# A minibinder against a Rhodobacterales peptidyl-prolyl isomerase

The starting design is a 64-residue minibinder that sits against a peptidyl-prolyl cis-trans isomerase from Rhodobacterales, meeting it mainly through two strands and the loop between them. All structures and binding effects described here are predicted by computation, and none is measured in an experiment.

Target sequence: MRKLVLLLSLAAASPALATGLDIQIQGEAQGTVHVDLFEDVAPNHVERITALAERGAYDGVAFHRVIEGFMAQTGDVQYGKVEGGDMSRAGFGGSDLPDLEQEFSDRPFTRGTVGMARSGASVDSANSQFFIMFNSAPHLDGQYTVVGEVTEGMEIIDEVKRGAGQSGAVSGAPDIMESVTVTD

Starting binder sequence: MLIKLDNGDYELYEYVDEEGETAEVKLKIHKNEDGTYLAENVESYSFWIFDSVEEAVEDYLASR

Predicted complex (target, then binder):
């Protein structure tokens, strides 16, 4: 007599959550940019970015440092707002949340890669600022945390107002992230 | 005050007191394998790649 034990594994497959951002850009550049966030690569950084986005902390934040051929930097939630911030100090600020330990990976910095900014004081100093690559920069590989990539609207990022000189600090009216919404 | 480290990197120091007795690092400059330099601001989230240490220092001094 054979016993047939039928283990009915109902795979209620939870849909794989593809966490992302929809960024509404306003200014010289206009439109929606979609970013896929890499939870498996940088789980704590992705949690930080999504928490700040859900609180509206990124809403109205400028692209304050934009360097032709290199990257566009944003996410200074403290100073990097034309309204309620201090644009003369844009690039110096972060959130009131603790700094993050690095989550370096083997993912390269290529066009459309989203990286987490940090200070030269420590590899564990990331907070709220992030940057979007215009071109490959292999010198950043393993030195900065990769958090995601642009999957739609990279041509809108290409139009973001460049900063003057080598510093890349944007003067006058910057492009802003009018809203940043977490997507599935 | 630009200091060359044993590993070939550079650090830029500035005095932070009126007596000129305390200096703090303000810019870290890493030499890349291709002969370019990655410069990282210590007090801000700014970084850039320069063709020379001199350009990195000039950029820092112009922006501080």
């Amino acid at each position: 007599m054979r016993k047939l034990v039928l283990l009915l594994s109902l795979a209620a497959a939870s849909p794989a959550l593809a966490t992302g951002l929809d960024i509404q850009i306003q200014g010289e550049a206009q439109g929606t940019v979609h970013v896929d966030l890499f939870e498996d690569v940088a789980p704590n950084h992705v949690e930080r970015i999504t928490a700040l986005a859900e609180r509206g902390a990124y809403d109205g934040v400028a692209f304050h440092r934009v360097i032709e051929g290199f990257m566009a930097q944003t996410g200074d939630v403290q100073y990097g707002k034309v309204e309620g911030g201090d644009m003369s100090r844009a690039g110096f600020g972060g959130s009131d949340l603790p700094d993050l330990e690095q989550e370096f990976s083997d993912r390269p910095f290529t066009r459309g890669t989203v990286g987490m900014a940090r200070s030269g004081a420590s590899v564990d100093s990331a907070n709220s600022q992030f940057f979007i690559m215009f071109n490959s920069a292999p010198h950043l590989d393993g030195q900065y945390t990769v958090v995601g990539e642009v999957t739609e609207g990279m041509e809108i990022i290409d139009e973001v107002k460049r900063g003057a000189g080598q510093s890349g600090a944007v003067s006058g009216a910057p492009d802003i992230m009018e809203s940043v919404t977490v997507t599935d | 005050m630009l200091i060359k480290l044993d590993n070939g990197d550079y650090e830029l120091y500035e005095y932070v007191d009126e007596e000129g007795e305390t200096a703090e690092v303000k810019l870290k400059i890493h030499k890349n394998e291709d002969g370019t330099y990655l410069a990282e601001n210590v007090e801000s989230y700014s970084f850039w790649i320069f063709d020379s240490v001199e350009e990195a220092v000039e950029d820092y001094l112009a922006s501080r």

The binder's loop, Val42 to Phe47, forms backbone hydrogen bonds with target Arg65, Gln73, Gly91 and Ser119. Just ahead of it, binder Glu40 makes a salt bridge with target Arg118. At the edges, binder Asn32, Asp34 and Ile49 meet target His139, while Asp59 in the binder's helix reaches target Gln166 and Ser167. Each variant is made from the running best and compared with it.

## E40L/F47V/E55R

Binder Glu40 pairs with target Arg118 and hydrogen-bonds to Tyr144, Phe47 lies against target Phe70, Phe131, Leu140 and Tyr144, and Glu55 only grazes target Gln166. With all three mutated, the modelled interface deteriorates sharply.

Leu40 rests on target Gly120 without either polar interaction, Val47 trades target Leu140 for Met71, and Arg55 remains peripheral. Binder Asp34 also loses target His139. Poorer filling of the hydrophobic pocket around position 47 may contribute, but the mutations cannot be separated here.

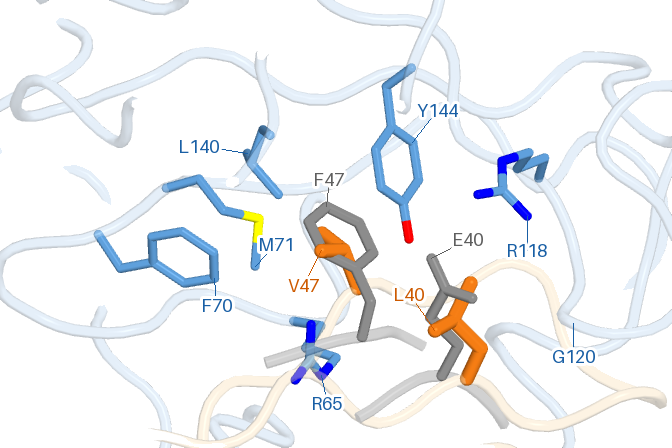
F47V and E40L near target Arg65, Phe70, Arg118 and Tyr144, with old side chains in gray, new ones in orange and target residues in blue. These views use one predicted model apiece and draw its polar contacts as dashes; the text counts only contacts that most of the models share.

## N41P

Binder Asn41, on the strand entering the loop, shares a backbone hydrogen bond with target Gly120. Proline here lowers predicted affinity, and the starting design is retained.

The bond persists, and binder Lys28 gains another to the backbone of target Ala121. These contacts do not explain the decline.

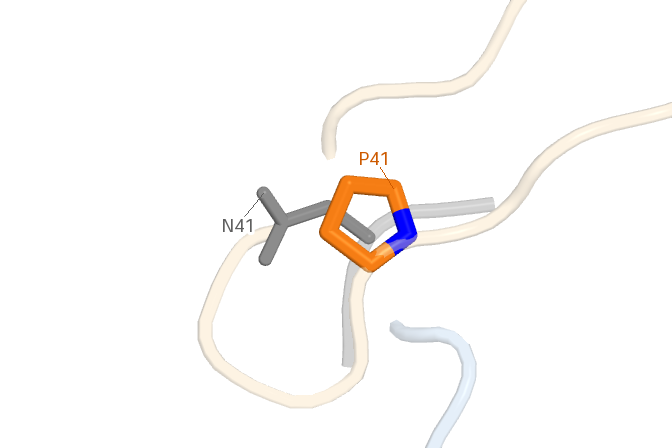
The N41P site, with no target residue near enough to be drawn.

## V42S

At the start of the binder's loop, Val42 touches target Ala121 and hydrogen-bonds through its backbone to Ser119. The predicted effect of serine is negative.

Ser42 still meets target Ala121, but the backbone bond is gone. A branched, nonpolar side chain may cover this small hydrophobic spot better and steady the loop.

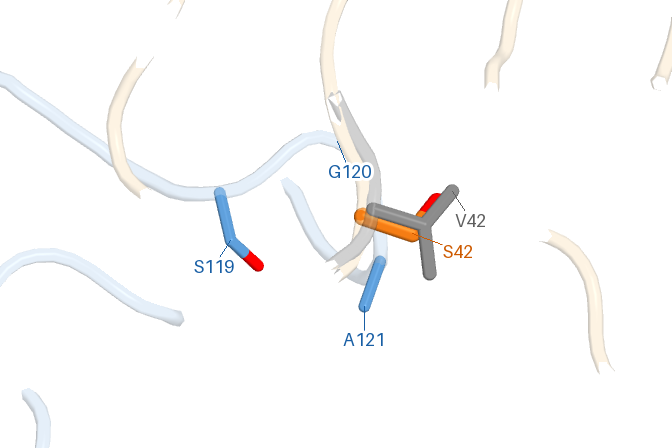
V42S beside target Ser119, Gly120 and Ala121.

## F47L

Binder Phe47 occupies the target's largely aromatic pocket, with its backbone bonded to target Arg65. When leucine takes its place, predicted affinity decreases.

Leu47 reaches the same target residues, although binder Asp34 separates from target His139. Leucine is hydrophobic but smaller and not flat, so it probably fits the surrounding rings less closely.

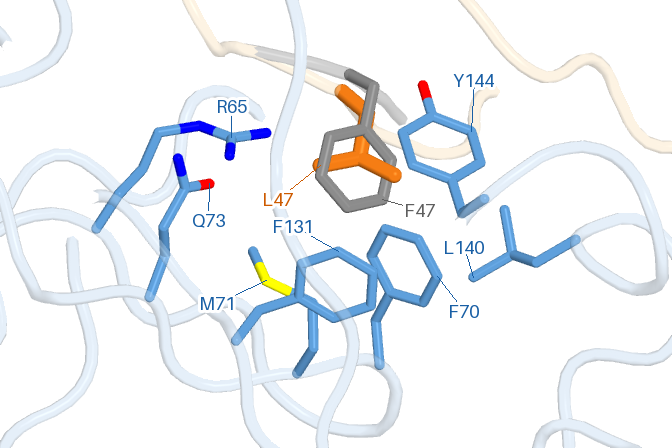
F47L among target Phe70, Phe131, Leu140 and Tyr144.

## W48G

Binder Trp48 begins the strand after the loop and leans on target Ile67. On replacement with glycine, the modelled interface improves, and this variant becomes the running best.

Gly48 merely brushes target Arg65 and Phe70. Binder Asp59 now packs against target Ser167, while Asp34 loses its packing against target His139. The contacts offer no clear explanation, though removing a bulky ring may let the neighboring loop settle more comfortably.

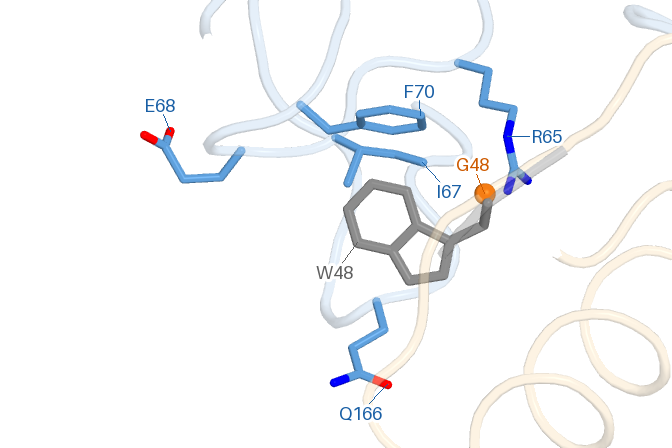
W48G near target Arg65, Ile67 and Phe70.

## F47G

In the running best, binder Phe47 contacts target Phe70, Met71, Phe131, Leu140 and Tyr144. Glycine at this position has a strongly negative predicted effect.

Only the backbone bond to target Arg65 survives. The pocket is left empty, which suggests that burial of the ring supplies much of the predicted binding.

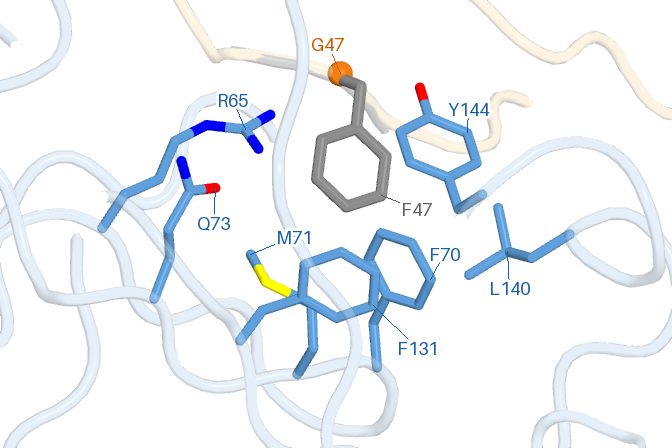
F47G at the pocket lined by target Phe70, Met71, Phe131 and Tyr144.

## N41P on the W48G background

Binder Asn41 still bonds to target Gly120 through its backbone, and proline is now introduced alongside Gly48. Predicted affinity increases, so N41P is carried forward.

The bond remains, and binder Tyr45 loses contact with target Asn127, neither of which accounts for the gain. Proline restricts the backbone and might suit a conformation available once Trp48 is gone. The opposite result in the starting design cautions against judging a mutation in only one background.

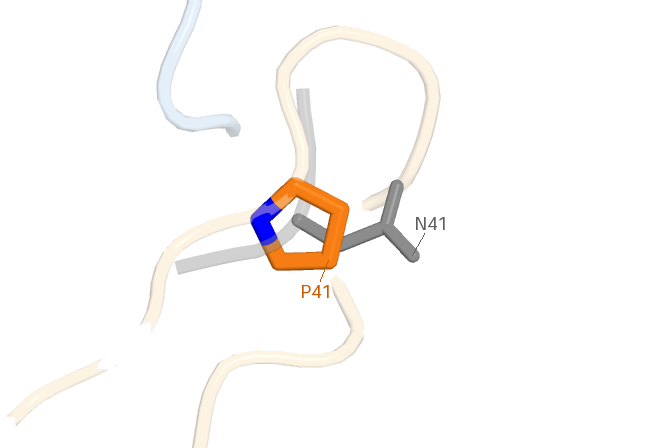
N41P in the Gly48 binder, with no target residue within drawing range.

## H30Y/S46N/I49L

Binder His30 has no stable contact with the target, Ser46 in the loop touches target Arg65, and Ile49 on the following strand now rests on target Phe70. The combined predicted effect is positive, and all three mutations enter the running best.

Asn46 hydrogen-bonds to target His64 and the Ala90 backbone, bonds through its own backbone to Arg65, and packs against Arg65 and Gly91. Leu49 spans target Phe70 and His139, while Tyr30 makes no lasting contact. Binder Tyr45 also exchanges target Phe92 for Ser125. An amide that both donates and accepts hydrogen bonds suits the polar site at position 46, but no variant isolates its contribution.

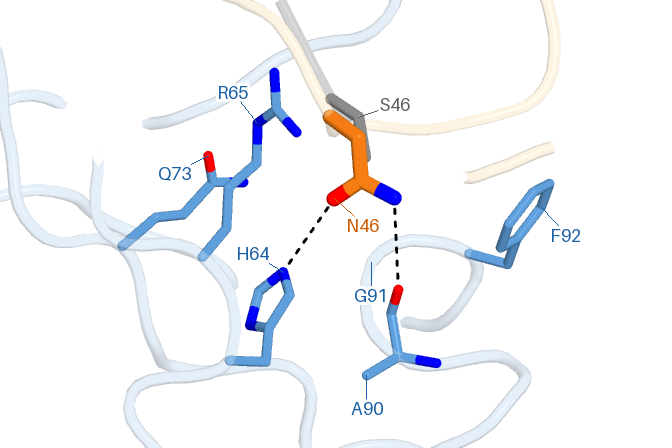
S46N beside target His64, Arg65, Ala90 and Gly91.

## S44R

Binder Ser44 lies in the loop against target Phe92. Arginine brings a large decrease in predicted affinity.

Arg44 still touches target Phe92, but binder Asn46 loses its bond to target Ala90, and Tyr45 and Asp34 lose packing with target Ser125 and His139, respectively. The larger side chain probably disturbs how the loop sits.

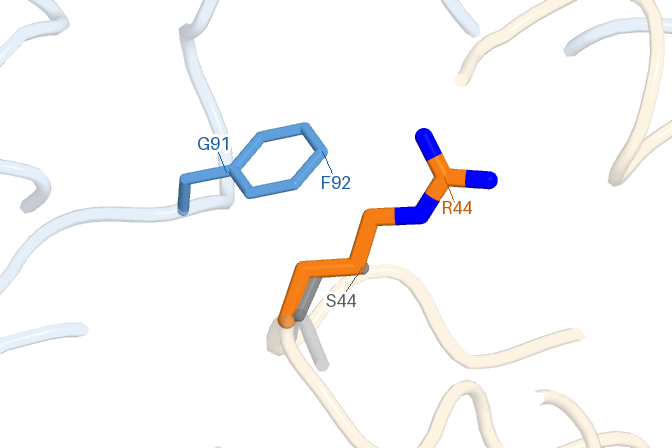
S44R next to target Gly91 and Phe92.

## Y45S

Binder Tyr45 makes backbone bonds with target Gln73 and Gly91, and contacts Ala117, Arg118, Ser125 and Gln129. With serine in this loop position, the modelled interface is about as good as before, and tyrosine stays.

Ser45 keeps both backbone bonds and the packing against target Ala117 and Arg118, while binder Asp59 gains a hydrogen bond to target Ser167. The main chain appears to matter more here than the ring.

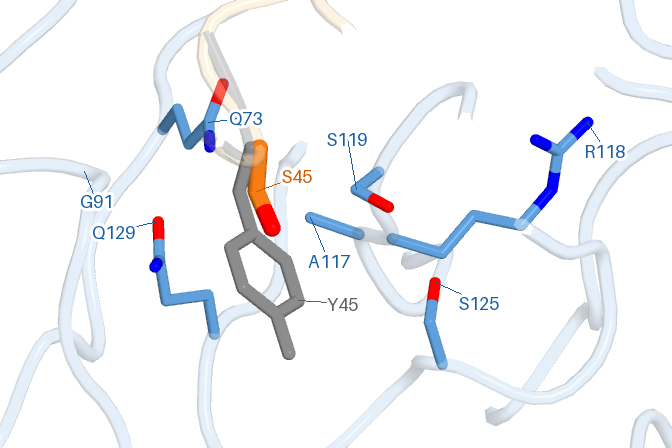
Y45S among target Gln73, Gly91, Ala117, Arg118 and Ser125.

## V42I/F50H/R64E

Binder Val42 meets target Ser119 and Ala121. Phe50 has only glancing contact with target Arg65 and Ile67, as does the binder's terminal Arg64 with target Phe92. Together, the mutations leave predicted affinity essentially unchanged, and none is kept.

Ile42 preserves valine's interactions and adds target Gly120, consistent with a preference for branched, nonpolar residues. His50 and Glu64 stay marginal, and binder Ser63 gains a hydrogen bond to target Arg65.

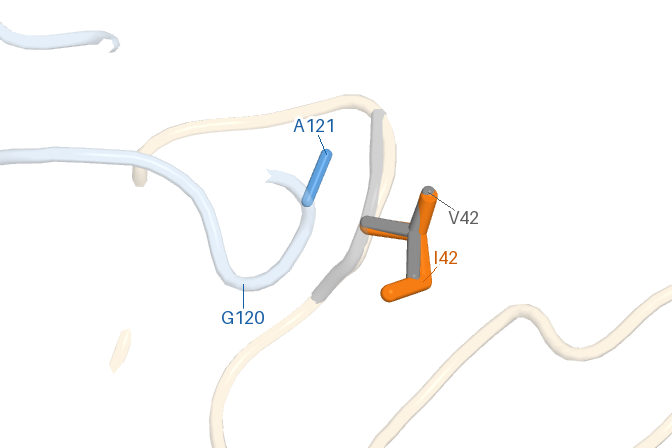
V42I beside target Gly120 and Ala121.

## P41N/E43I/F47Q

Binder Pro41 bonds to the target's Gly120 backbone, Glu43 skims target Phe92, and Phe47 fills the pocket. The predicted effect of changing all three is strongly negative.

Asn41 keeps the backbone bond and Ile43 settles against target Phe92. Gln47 hydrogen-bonds to target Tyr144 but gives up the rest of the pocket, and binder Asp34 and Val42 lose their bonds to the target. A polar amide in a hydrophobic site is a likely cause, although the variant also undoes the favorable N41P.

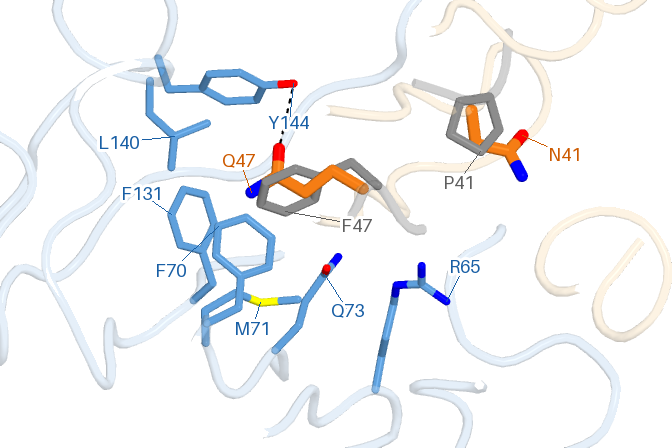
F47Q and P41N, shown with target Phe70, Met71, Phe131 and Tyr144.

## P41M

Binder Pro41, whose link to the target is the backbone bond with Gly120, is changed to methionine. The predicted effect is neutral, and proline remains.

Met41 holds the same bond. Binder Val42 loses its bond to target Ser119, Tyr45 shifts from target Ser125 to Phe92 and Asn127, and Asp59 bonds to target Ser167. Proline's rigidity therefore seems dispensable, and loss of the Ser119 bond need not be costly.

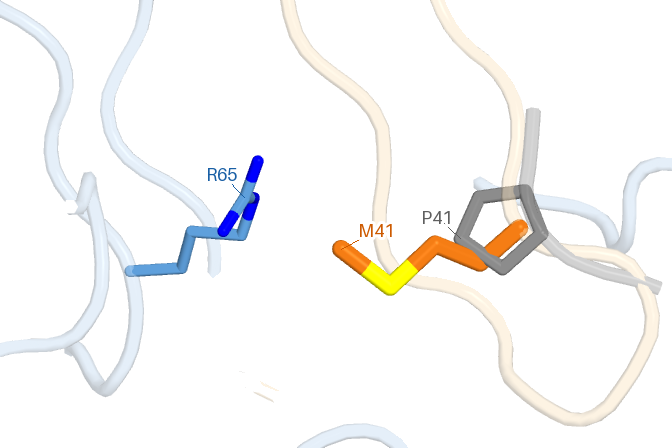
P41M, drawn with target Arg65.

## S44V

Valine replaces binder Ser44, the small polar residue against target Phe92. The modelled interface deteriorates markedly.

Val44 touches both target Gly91 and Phe92, yet binder Tyr45, Phe47 and Asp59 lose interactions with target Ser125, Gln73 and Gly168, respectively. Taken with S44R, this suggests that the loop has little room for anything bulkier than serine, or depends on its hydroxyl.

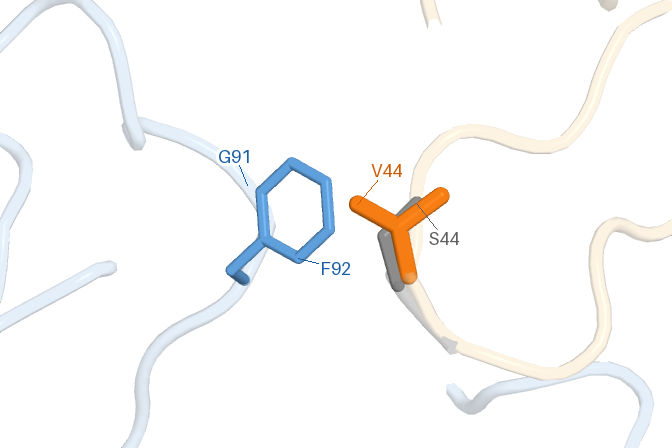
S44V against target Gly91 and Phe92.

## E40R

This mutation reverses the charge of binder Glu40, the partner of target Arg118 and Tyr144. Predicted affinity hardly moves, and the running best keeps glutamate.

Arg40 sits close to the like charge of target Arg118, but packs against it, Gly120 and Tyr144, and hydrogen-bonds to Gln143 and Tyr144. These interactions may compensate for the lost salt bridge.

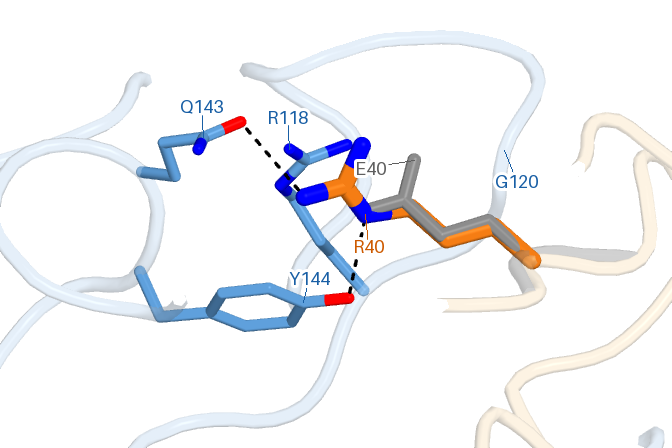
E40R near target Arg118, Gly120, Gln143 and Tyr144.

## N46S/F47P/L49I

Binder Asn46 bonds to target His64, Arg65 and Ala90, Phe47 sits in the pocket, and Leu49 touches target Phe70 and His139. With the three substitutions, predicted affinity falls steeply.

Ser46 loses the hydrogen bonds, and Pro47 retains only its backbone bond to target Arg65 and packing against Tyr144. Ile49 keeps leucine's partners. Both the vacated pocket and the lost polar network plausibly contribute, in unknown shares.

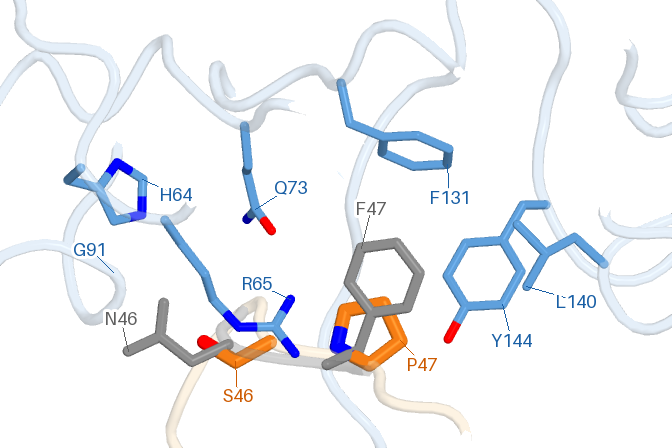
F47P and N46S with target His64, Arg65, Phe131 and Tyr144.

## Y45N

Binder Tyr45, held by backbone bonds to target Gln73 and Gly91 and reaching as far as Ser125, becomes asparagine. The modelled interface shows no appreciable change, and the mutation is not adopted.

Asn45 preserves both backbone bonds, gives up target Ser125 and hydrogen-bonds to Gln129. As with serine, a smaller polar residue seems sufficient while the main chain stays in place.

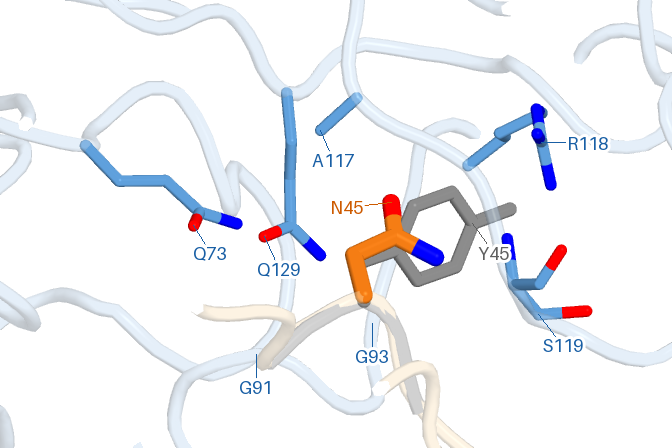
Y45N among target Gln73, Gly91, Arg118 and Gln129.

## F47Y

Tyrosine adds a hydroxyl to binder Phe47, whose ring contacts target Phe70, Met71, Gln73, Phe131, Leu140 and Tyr144. The predicted effect is large and negative.

Tyr47 loses target Gln73, Leu140 and Tyr144, and neighboring binder Asn46 loses its backbone bond to target Arg65. The pocket probably lacks space or a polar partner for the hydroxyl, displacing the ring.

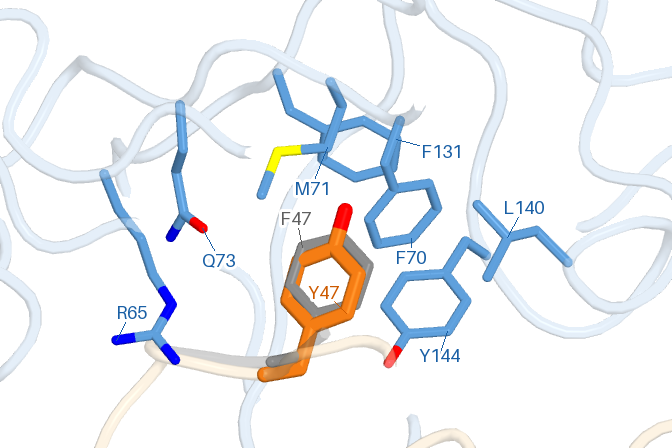
F47Y among target Phe70, Met71, Phe131, Leu140 and Tyr144.

## The resulting design and what the target favors

The best design overall carries H30Y/N41P/S46N/W48G/I49L. Its modelled interface is much better than that of the starting design and is predicted with confidence.

Final binder sequence: MLIKLDNGDYELYEYVDEEGETAEVKLKIYKNEDGTYLAEPVESYNFGLFDSVEEAVEDYLASR

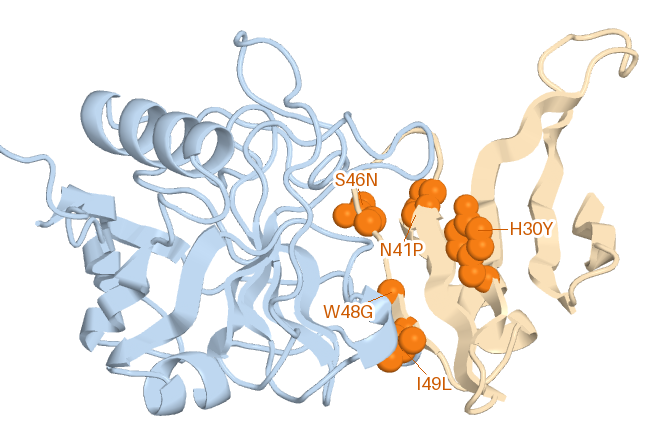
The final complex, with the target in pale blue, the binder in pale orange and side chains that differ from the start as orange spheres.

The predictions favor a binder loop that bonds through its backbone to target Arg65, Gln73 and Gly91 and places phenylalanine at position 47 among target Phe70, Met71, Phe131, Leu140 and Tyr144. Every variant that replaces this ring fares worse, even with leucine or tyrosine. They also favor serine at binder position 44 over arginine or valine, a branched nonpolar residue over serine at 42, and glycine over tryptophan at 48. Asn46, facing target His64 and Ala90, and Leu49, against target Phe70 and His139, are supported only as a group with Tyr30.

Other binder positions allow more choice in the models. Position 45 accepts tyrosine, serine or asparagine, position 40 accepts glutamate or arginine bonded to target Tyr144, and position 41 takes proline or methionine once Gly48 is present. The changes the predictions most clearly advise avoiding are added bulk at position 44 and any smaller or more polar side chain at position 47.